# A helical minibinder against a Bacteroidota HD/PDEase domain protein

Our target was an HD/PDEase domain-containing protein from Bacteroidota.

Target sequence: MNKIFKALEFAANRHKYQTRKGVGKIPYINHPIRVAKTLIDFDEDDSDLIVAALLHDVVEDTAQGEQQIKGLSDLILQMFGENVLLAVLEVTDNKSLSVEERKKMQVQLTPRLSDRAKKIKIADKICNIQDIIDDPPEGWSEDRKIAYLDWAKQVVSGARGLNHEMDAYFDEVYSTSMRKLE

We began with a helical binder of 72 residues.

Starting sequence: MRRRRLRELEDLISREVKKANREVKRYRRANGGRDLSIKELFDLLAKLIRKINFYQALMAQEQEEEEEEEEE

Predicted complex (target, then binder):
Amino acid sequence: MNKIFKALEFAANRHKYQTRKGVGKIPYINHPIRVAKTLIDFDEDDSDLIVAALLHDVVEDTAQGEQQIKGLSDLILQMFGENVLLAVLEVTDNKSLSVEERKKMQVQLTPRLSDRAKKIKIADKICNIQDIIDDPPEGWSEDRKIAYLDWAKQVVSGARGLNHEMDAYFDEVYSTSMRKLE
Amino acid sequence: MRRRRLRELEDLISREVKKANREVKRYRRANGGRDLSIKELFDLLAKLIRKINFYQALMAQEQEEEEEEEEE
Repeated sequence: MNKIFKALEFAANRHKYQTRKGVGKIPYINHPIRVAKTLIDFDEDDSDLIVAALLHDVVEDTAQGEQQIKGLSDLILQMFGENVLLAVLEVTDNKSLSVEERKKMQVQLTPRLSDRAKKIKIADKICNIQDIIDDPPEGWSEDRKIAYLDWAKQVVSGARGLNHEMDAYFDEVYSTSMRKLE
Repeated sequence: MRRRRLRELEDLISREVKKANREVKRYRRANGGRDLSIKELFDLLAKLIRKINFYQALMAQEQEEEEEEEEE
């Protein structure tokens, strides 16, 4: 079976009871598909990159604790290889940290990520900003949405320079979305 | 109801992945073993993407109906 199809099926199974935080309760698998599609639309179509984009939240969202993280990481390595696993782990937050600390770490670490992980970060933030406008998380104030957009811009600033067209698209999505939040 | 919709989506994804994989095998046989590009592979999944968007719209509609009933 083609490894992109394997990755899609694997991610769908891991996320099957999960939804996005918006009021629409959209099935979570929609998100990694949109992240991968964004990369493809900007000619970022390396096989390991697209597989990693499909899997990018699997460890973060579906494994709790070192034993589950290790087991899931070993499975991803076996099924998809080291390049995929490393990219997924690079974009997985350290959940022993508070939400605020995790946000600061994303800003600090993104400049040091691999090119593959940087591309996933930009595509992920594009999709998340679009979701905040189209299907906002339940209970978020306008100020919280604005704070998210500004934080996402800080994260992306460390990943710029790899794909000019994708960088410009992020800027368009950011500025358009900020105007809607006025 | 939401858990049933998510299981239906998982089953849909599995079926569409199997269909896409059969199309890839047909393409290889017809083209001397050459593989589709990643862009072409995602195009085979276009029907699945439309169905995910349909389930997205259906779940949003069901949420609005549930909220209206609770307000009554």

The site lay near the target's N-terminus. One target helix presented I4, F5, L8 and A12 alongside the polar E9 and N13. A loop followed, carrying K16, Y17 and P27, and then a helix bearing I33, A36, K37 and I40, with the acidic D43, D45 and D46 just beyond.

Every complex here was modelled, so the outcomes, like the structures, were predictions rather than measurements. A script chose the swaps, and each design was compared with the parent sequence, meaning the best one up to that point. Swap positions always refer to the binder.

## Along the target's first helix

We started with A to F at position 20 and L to F at position 45. Both original residues rested on the target's F5, and binder L45 also reached target L8. The design ranked lower. The model could not place it with confidence, so there were no new contacts to read. Two added rings may have crowded the space around target F5.

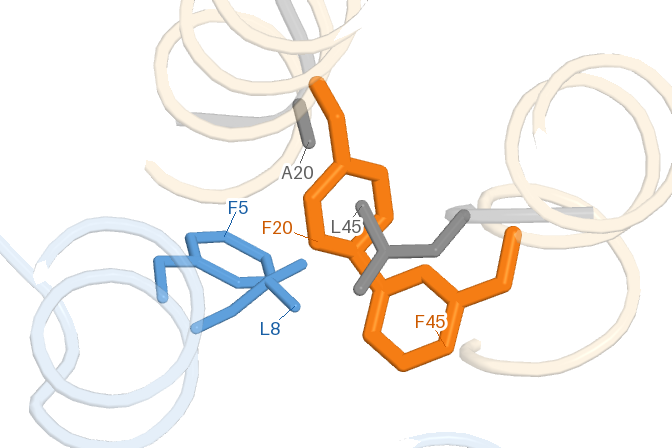
A to F at position 20 and L to F at position 45 near target F5 and L8, with the variant laid onto the earlier pose, old side chains in gray, new ones in orange and target residues in blue. Dashes in these pictures mark polar contacts in a single prediction; some don't hold up in repeat predictions, and the text doesn't count them.

Next came N to Y at position 21, where the asparagine lay against the target's M1. Computed binding went down, again without a reliable pose. Since this swap came alone, the tyrosine was responsible, perhaps because its ring was too bulky beside the start of the target chain.

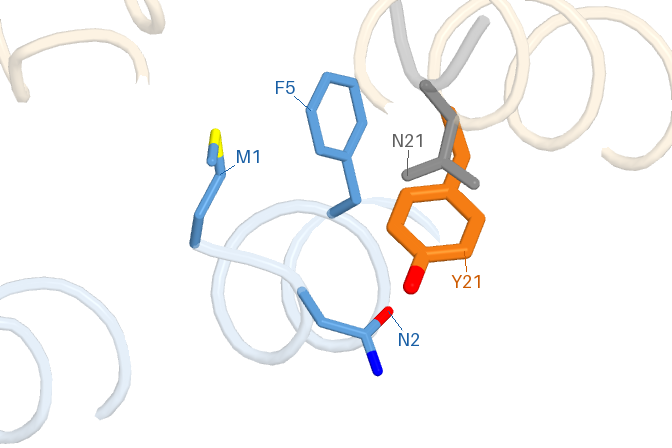
N to Y at position 21, beside target M1, N2 and F5.

Then we had E to K at position 10 with L to T at position 41. The glutamate touched target N13 and formed a salt bridge with target K16, while the leucine sat against target N2 and F5. The calculation disfavored the pair and left its placement uncertain. A lysine facing a lysine could repel, and threonine offers an aromatic ring less nonpolar surface than leucine does. Either might have mattered.

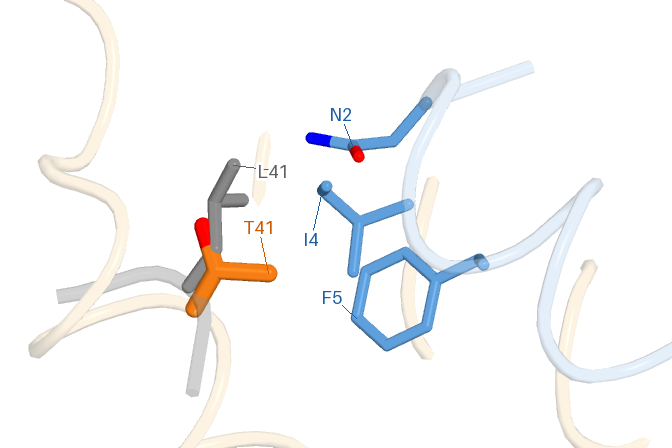
L to T at position 41, with target N2, I4 and F5.

Another design combined R to E at position 2 with E to I at position 10. The arginine hydrogen-bonded to target T19 and leaned on target K25, and the glutamate still paired with target K16. This one ranked worse, and no dependable pose emerged. Isoleucine may have been a poor match for the polar surroundings of position 10, though the charge reversal at position 2 could also have contributed.

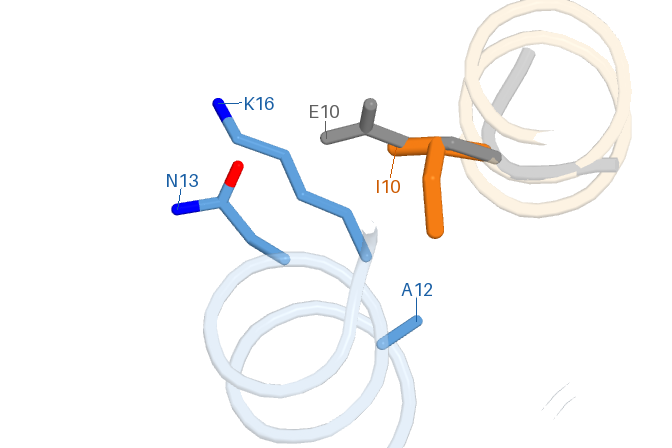
E to I at position 10, facing target A12, N13 and K16.

## Around target I40 and the acidic loop

Across the site, we tried I to V at position 38 with A to P at position 57. The isoleucine touched the target's I4, I40, D45, D46 and S47, whereas the alanine had no lasting partner. The modelled interface improved, and this became the parent sequence.

The valine kept target I4, I40 and D45, the proline settled against target P27, and binder F42 now reached target L54. A smaller branched side chain may have let the binder's second helix seat better, or the proline may have helped shape the turn into the third. We could not separate the two.

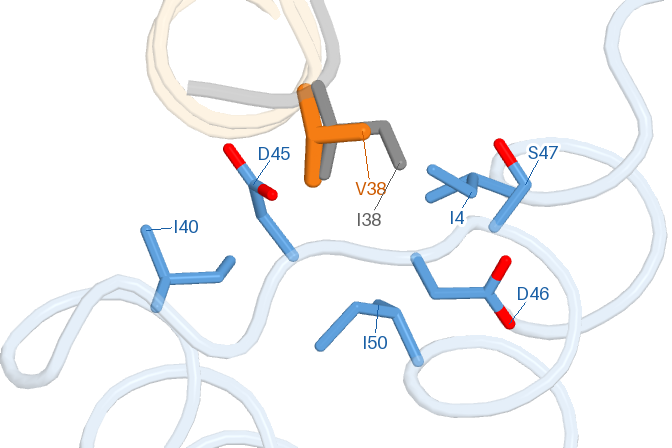
I to V at position 38, among target I4, I40, D45, D46, S47 and I50.

On that background came R to L at position 2 and K to R at position 39. Binder R2 no longer held a steady contact. Binder K39 lay on target I40, close to the like charge of target K37. Computed binding went up sharply, and both swaps were carried forward.

The leucine found no regular partner, but the new arginine stayed on target I40, hydrogen-bonded to its backbone and formed a salt bridge with target D43. Arginine's broad guanidinium group can serve both purposes at once, which made it the likelier source of the gain. The pose shifted too, bringing binder L6 onto target T19 and P27 and breaking the bridge between binder E10 and target K16.

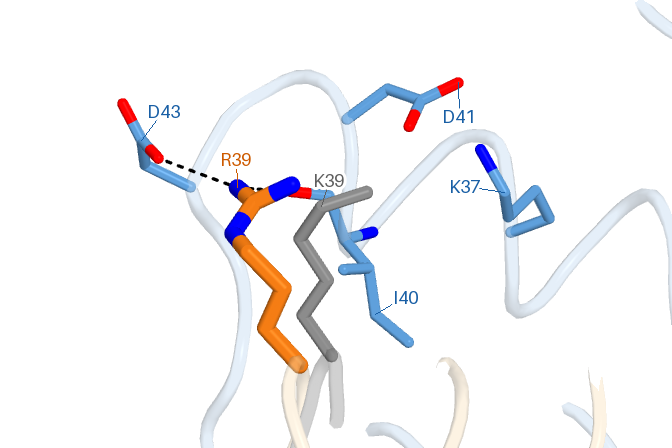
K to R at position 39, with target K37, I40, D41 and D43.

## The loop from target K16 to P27

Here we made a single swap, A to I at position 60, where the alanine had no consistent contact with the target. The design ranked far lower. The isoleucine reached target G24, and binder E10 regained its salt bridge, but E10 left target A12 and binder I52 left target I33. Extra bulk at the rim may have levered the binder away from more useful packing.

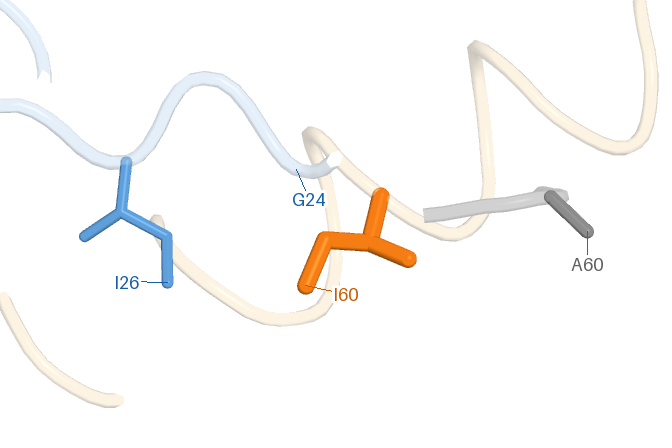
A to I at position 60 near target G24 and I26, with the old binder laid onto the new pose.

We then looked at L to Y at position 6 with R to E at position 7. The leucine nestled among target Y17, T19 and P27, while the arginine only grazed target K16 and Y17. The modelled interface deteriorated badly. The glutamate did hydrogen-bond to target Y17, but the tyrosine touched only that same residue, giving up T19 and P27. A flat ring probably fitted this bend less well than leucine had.

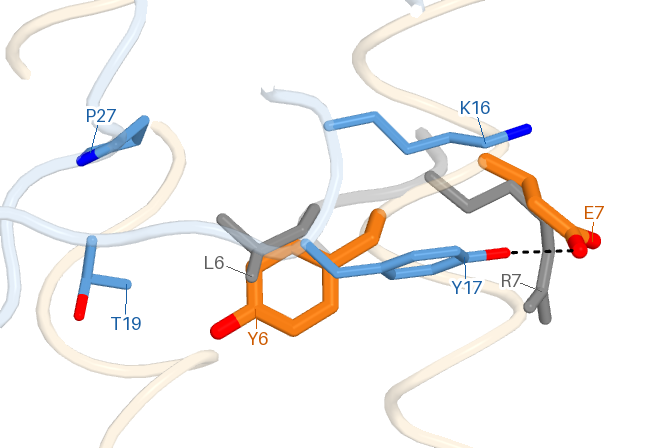
L to Y at position 6 and R to E at position 7, against target K16, Y17, T19 and P27.

The following design carried L to V at position 9 and L to I at position 58. Binder L9 lay on target P27, and binder L58 just brushed target K25. Computed binding fell steeply, and the model found no convincing arrangement. These swaps looked conservative, but valine has a shorter reach, and both new residues branch next to the backbone, which tends to suit a helix less well.

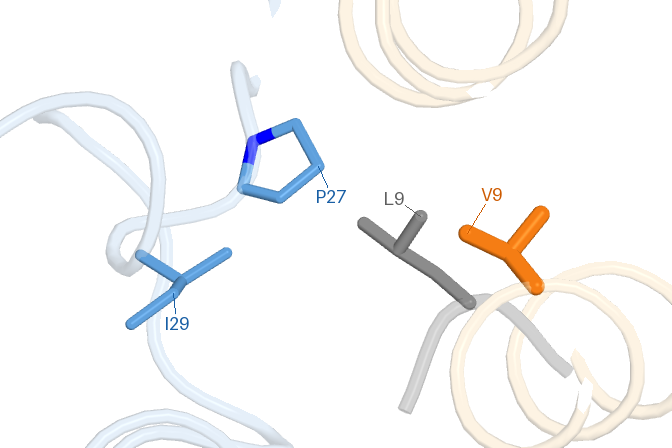
L to V at position 9 near target P27 and I29, with the variant laid onto the earlier pose.

## The nonpolar face from target F5 to I40

Back at the N-terminus, we had N to I at position 21 and V to T at position 24. In the parent sequence, the asparagine touched target M1 and F5 and hydrogen-bonded to the backbone of target N2. The valine also met target F5. The result was strongly disfavored, with no trustworthy pose. Isoleucine could not supply that hydrogen bond, and threonine added a hydroxyl to a nonpolar contact, so either could have hurt.

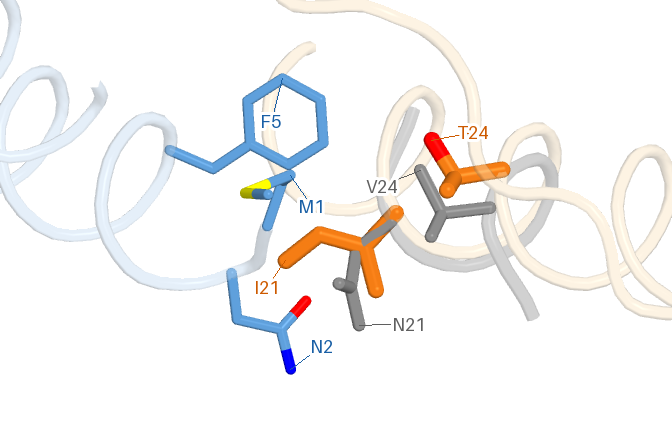
N to I at position 21 and V to T at position 24, near target M1, N2 and F5.

L to F at position 45 then returned, this time with I to S at position 52. The leucine had been resting on target F5, and the isoleucine on target N30 and I33. The design ranked much worse. The phenylalanine met target L8 instead of F5, the serine held nothing steadily, and binder I49 also lost target I33. Weakened packing around I33 was a plausible cause, although phenylalanine at position 45 had now appeared in two lower-ranked designs.

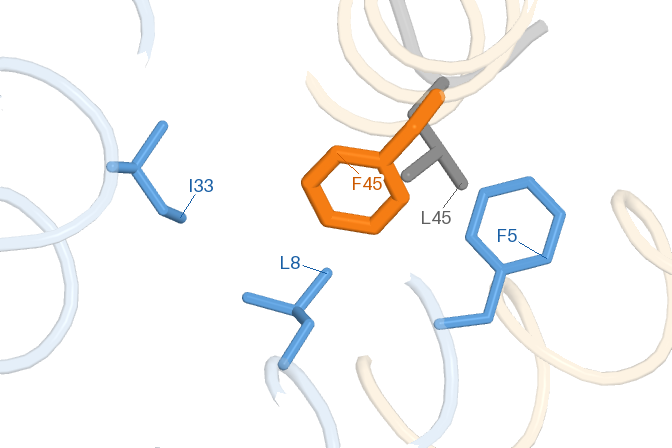
L to F at position 45, with target F5, L8 and I33.

Next were L to A at position 6 and F to A at position 42. The leucine contacted target Y17, T19 and P27, and the phenylalanine sat among target I4, A36, I40 and I50. Computed binding dropped a long way, and the pose moved. Binder A6 touched target K16 and Y17, while binder A42 only skimmed target K37 and I40. Binder V38 lost nonpolar partners as well, suggesting that the emptied pocket had loosened its neighborhood.

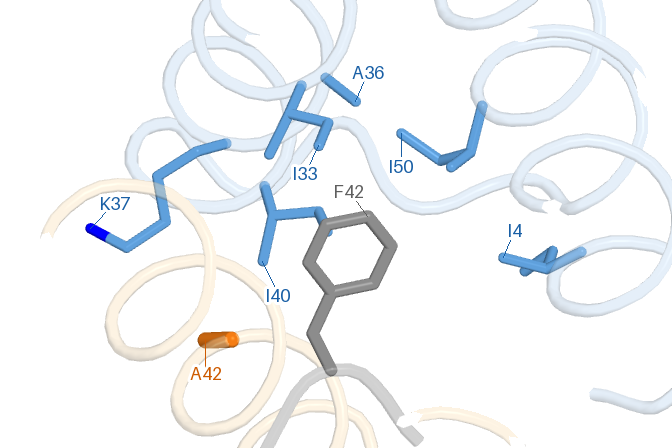
F to A at position 42, among target I4, I33, A36, K37, I40 and I50.

We moved to L to V at position 44 with L to W at position 48. The former leucine made only glancing contact with target F5, and the latter had no stable partner. This design ranked far below the parent sequence. The valine stayed out of steady contact, while the tryptophan spread over target F5, L8 and E9. The binder shifted, and its R3 and L6 came off target Y17. The big ring may have acted as a wedge, gaining local contact at the expense of the loop.

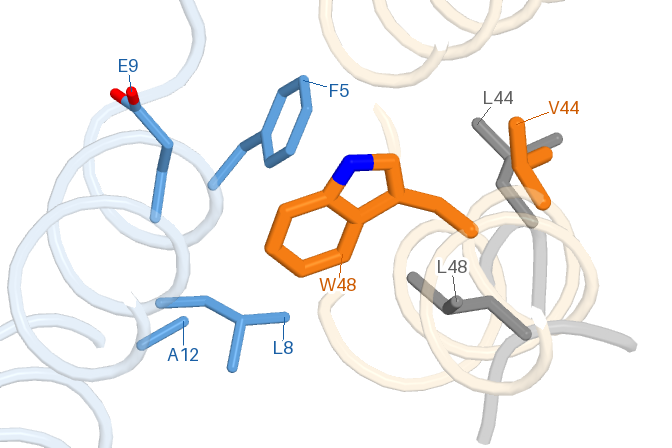
L to V at position 44 and L to W at position 48, near target F5, L8, E9 and A12.

Then came R to N at position 39 and I to L at position 49. The arginine engaged target I40 and D43, and the isoleucine touched target I33. The calculation heavily disfavored this design and could not settle on a pose. Asparagine, being short and neutral, could not have kept the salt bridge. That was the readiest explanation, though the change of shape at position 49 may have added to it.

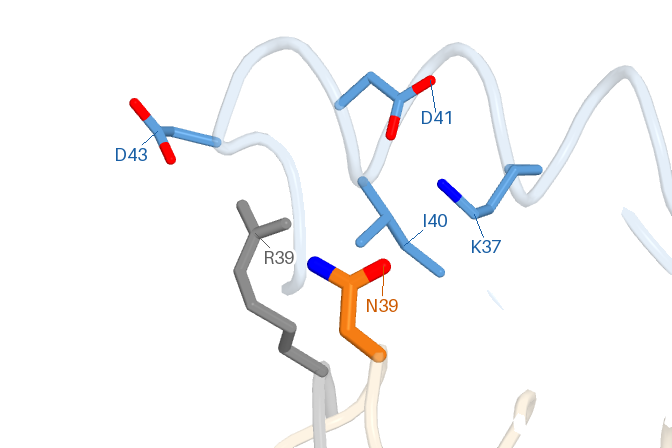
R to N at position 39, with target K37, I40, D41 and D43.

## The binder's first and second helices

In the binder's first helix, we tried R to K at position 3 and A to P at position 20. The arginine lay along target Y17, and the alanine against target F5. Computed binding went down markedly, and the placement was unreliable. Proline lacks the backbone hydrogen that a helix needs, so it may have kinked this one just where it passed target F5.

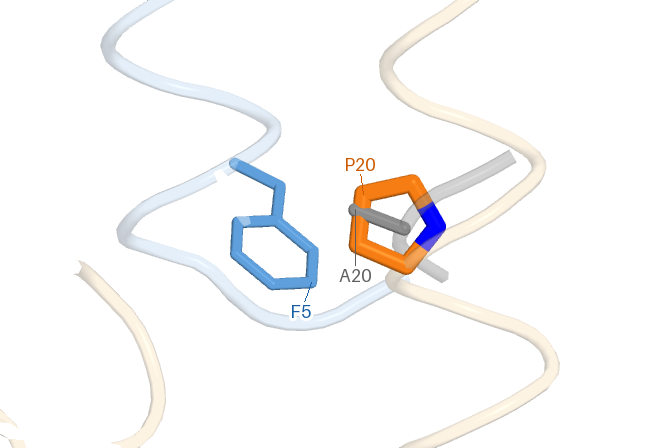
A to P at position 20, beside target F5.

S to M at position 14 came on its own, at a serine that hydrogen-bonded to target E9. The design ranked lower. Methionine still touched E9, but without the hydrogen bond, and binder I52 slipped off target I33. An exposed carboxylate probably preferred a small hydroxyl partner to a long nonpolar one.

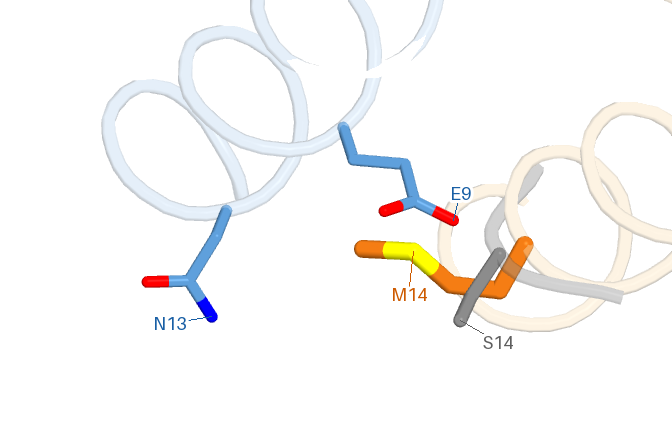
S to M at position 14, facing target E9 and N13.

In the second helix, we made F to W at position 42, where the phenylalanine contacted target I4, A36, I40 and I50. Computed binding went up, and the tryptophan joined the parent sequence. It kept target A36 and I40, and exchanged I4 and I50 for I33, K37 and L54. With no other swap present, the gain belonged to this one. The larger ring appeared to fill the pocket better, consistent with the earlier loss when alanine sat there.

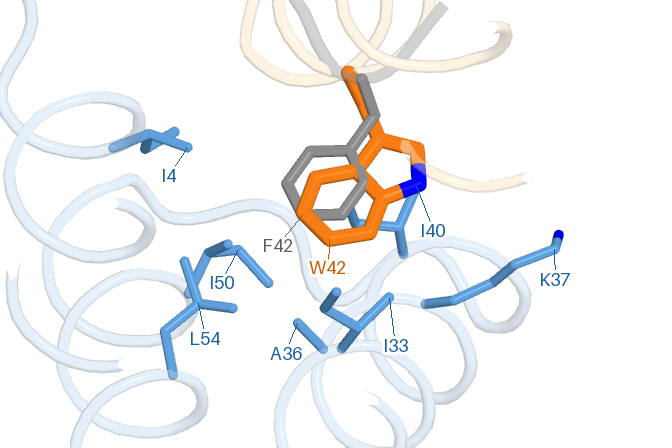
F to W at position 42, among target I4, I33, A36, K37, I40, I50 and L54.

We also tried E to N at position 10 with Q to S at position 56. The glutamate lay against target A12, N13 and K16, and the glutamine had no persistent contact. The design ranked higher, and both swaps were kept. The asparagine stayed beside target K16 and hydrogen-bonded to the backbone of target N13, while the serine remained without a regular partner.

An amide can donate a hydrogen bond to a backbone carbonyl, which neither a carboxylate nor isoleucine can do, and it avoids placing a positive charge beside K16 as lysine did. That could explain the gain, though the serine might have helped the binder's own loop.

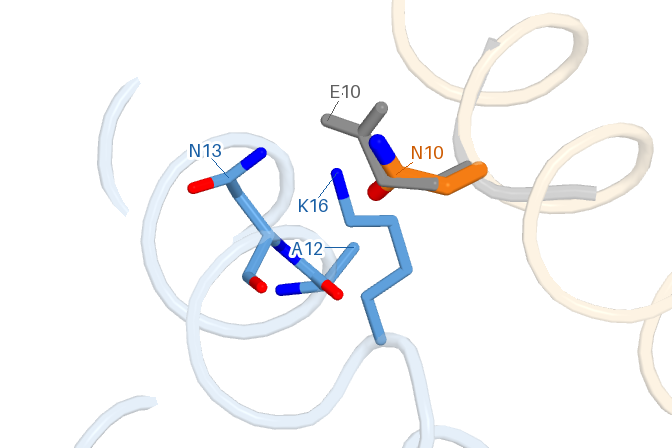
E to N at position 10, with target A12, N13 and K16.

## The interface as a whole

That design was the best overall, ranking far above the start with a confidently predicted interface. It carried L2, N10, V38, R39, W42, S56 and P57.

Final sequence: MLRRRLRELNDLISREVKKANREVKRYRRANGGRDLSVRELWDLLAKLIRKINFYSPLMAQEQEEEEEEEEE

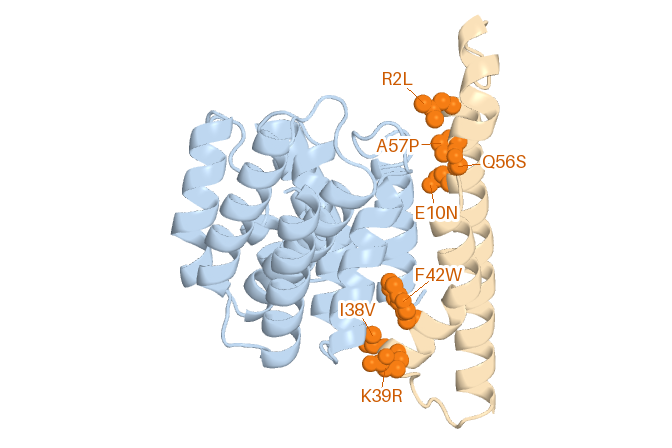
The final complex, with the target in pale blue, the binder in pale orange and the side chains that differ from the start as orange spheres.

So what did this target want? The predictions favored a large aromatic at binder position 42, with tryptophan ahead of phenylalanine, in the pocket by target A36 and I40. Beside it they favored a compact valine at 38 and an arginine at 39 to reach target D43 and the backbone of I40.

Around target F5, the favored designs kept small or medium nonpolar side chains at binder positions 17, 20, 24, 41 and 45. They also kept isoleucines at 49 and 52 against target I33, and leucines at 6 and 9 with proline at 57 around target P27. Along the polar edge, they had short hydrogen-bonding residues: binder N10, S14 and N21.

The calculation disfavored designs that added rings near target F5, put bulk at binder position 60, placed proline in the middle of the first helix, or trimmed the nonpolar anchors. Restoring the salt bridge to target K16 never rescued a design. Because most swaps came in pairs, the firmest predicted preferences were those tested alone: tryptophan over phenylalanine at 42, asparagine over tyrosine at 21, serine over methionine at 14, and alanine over isoleucine at 60.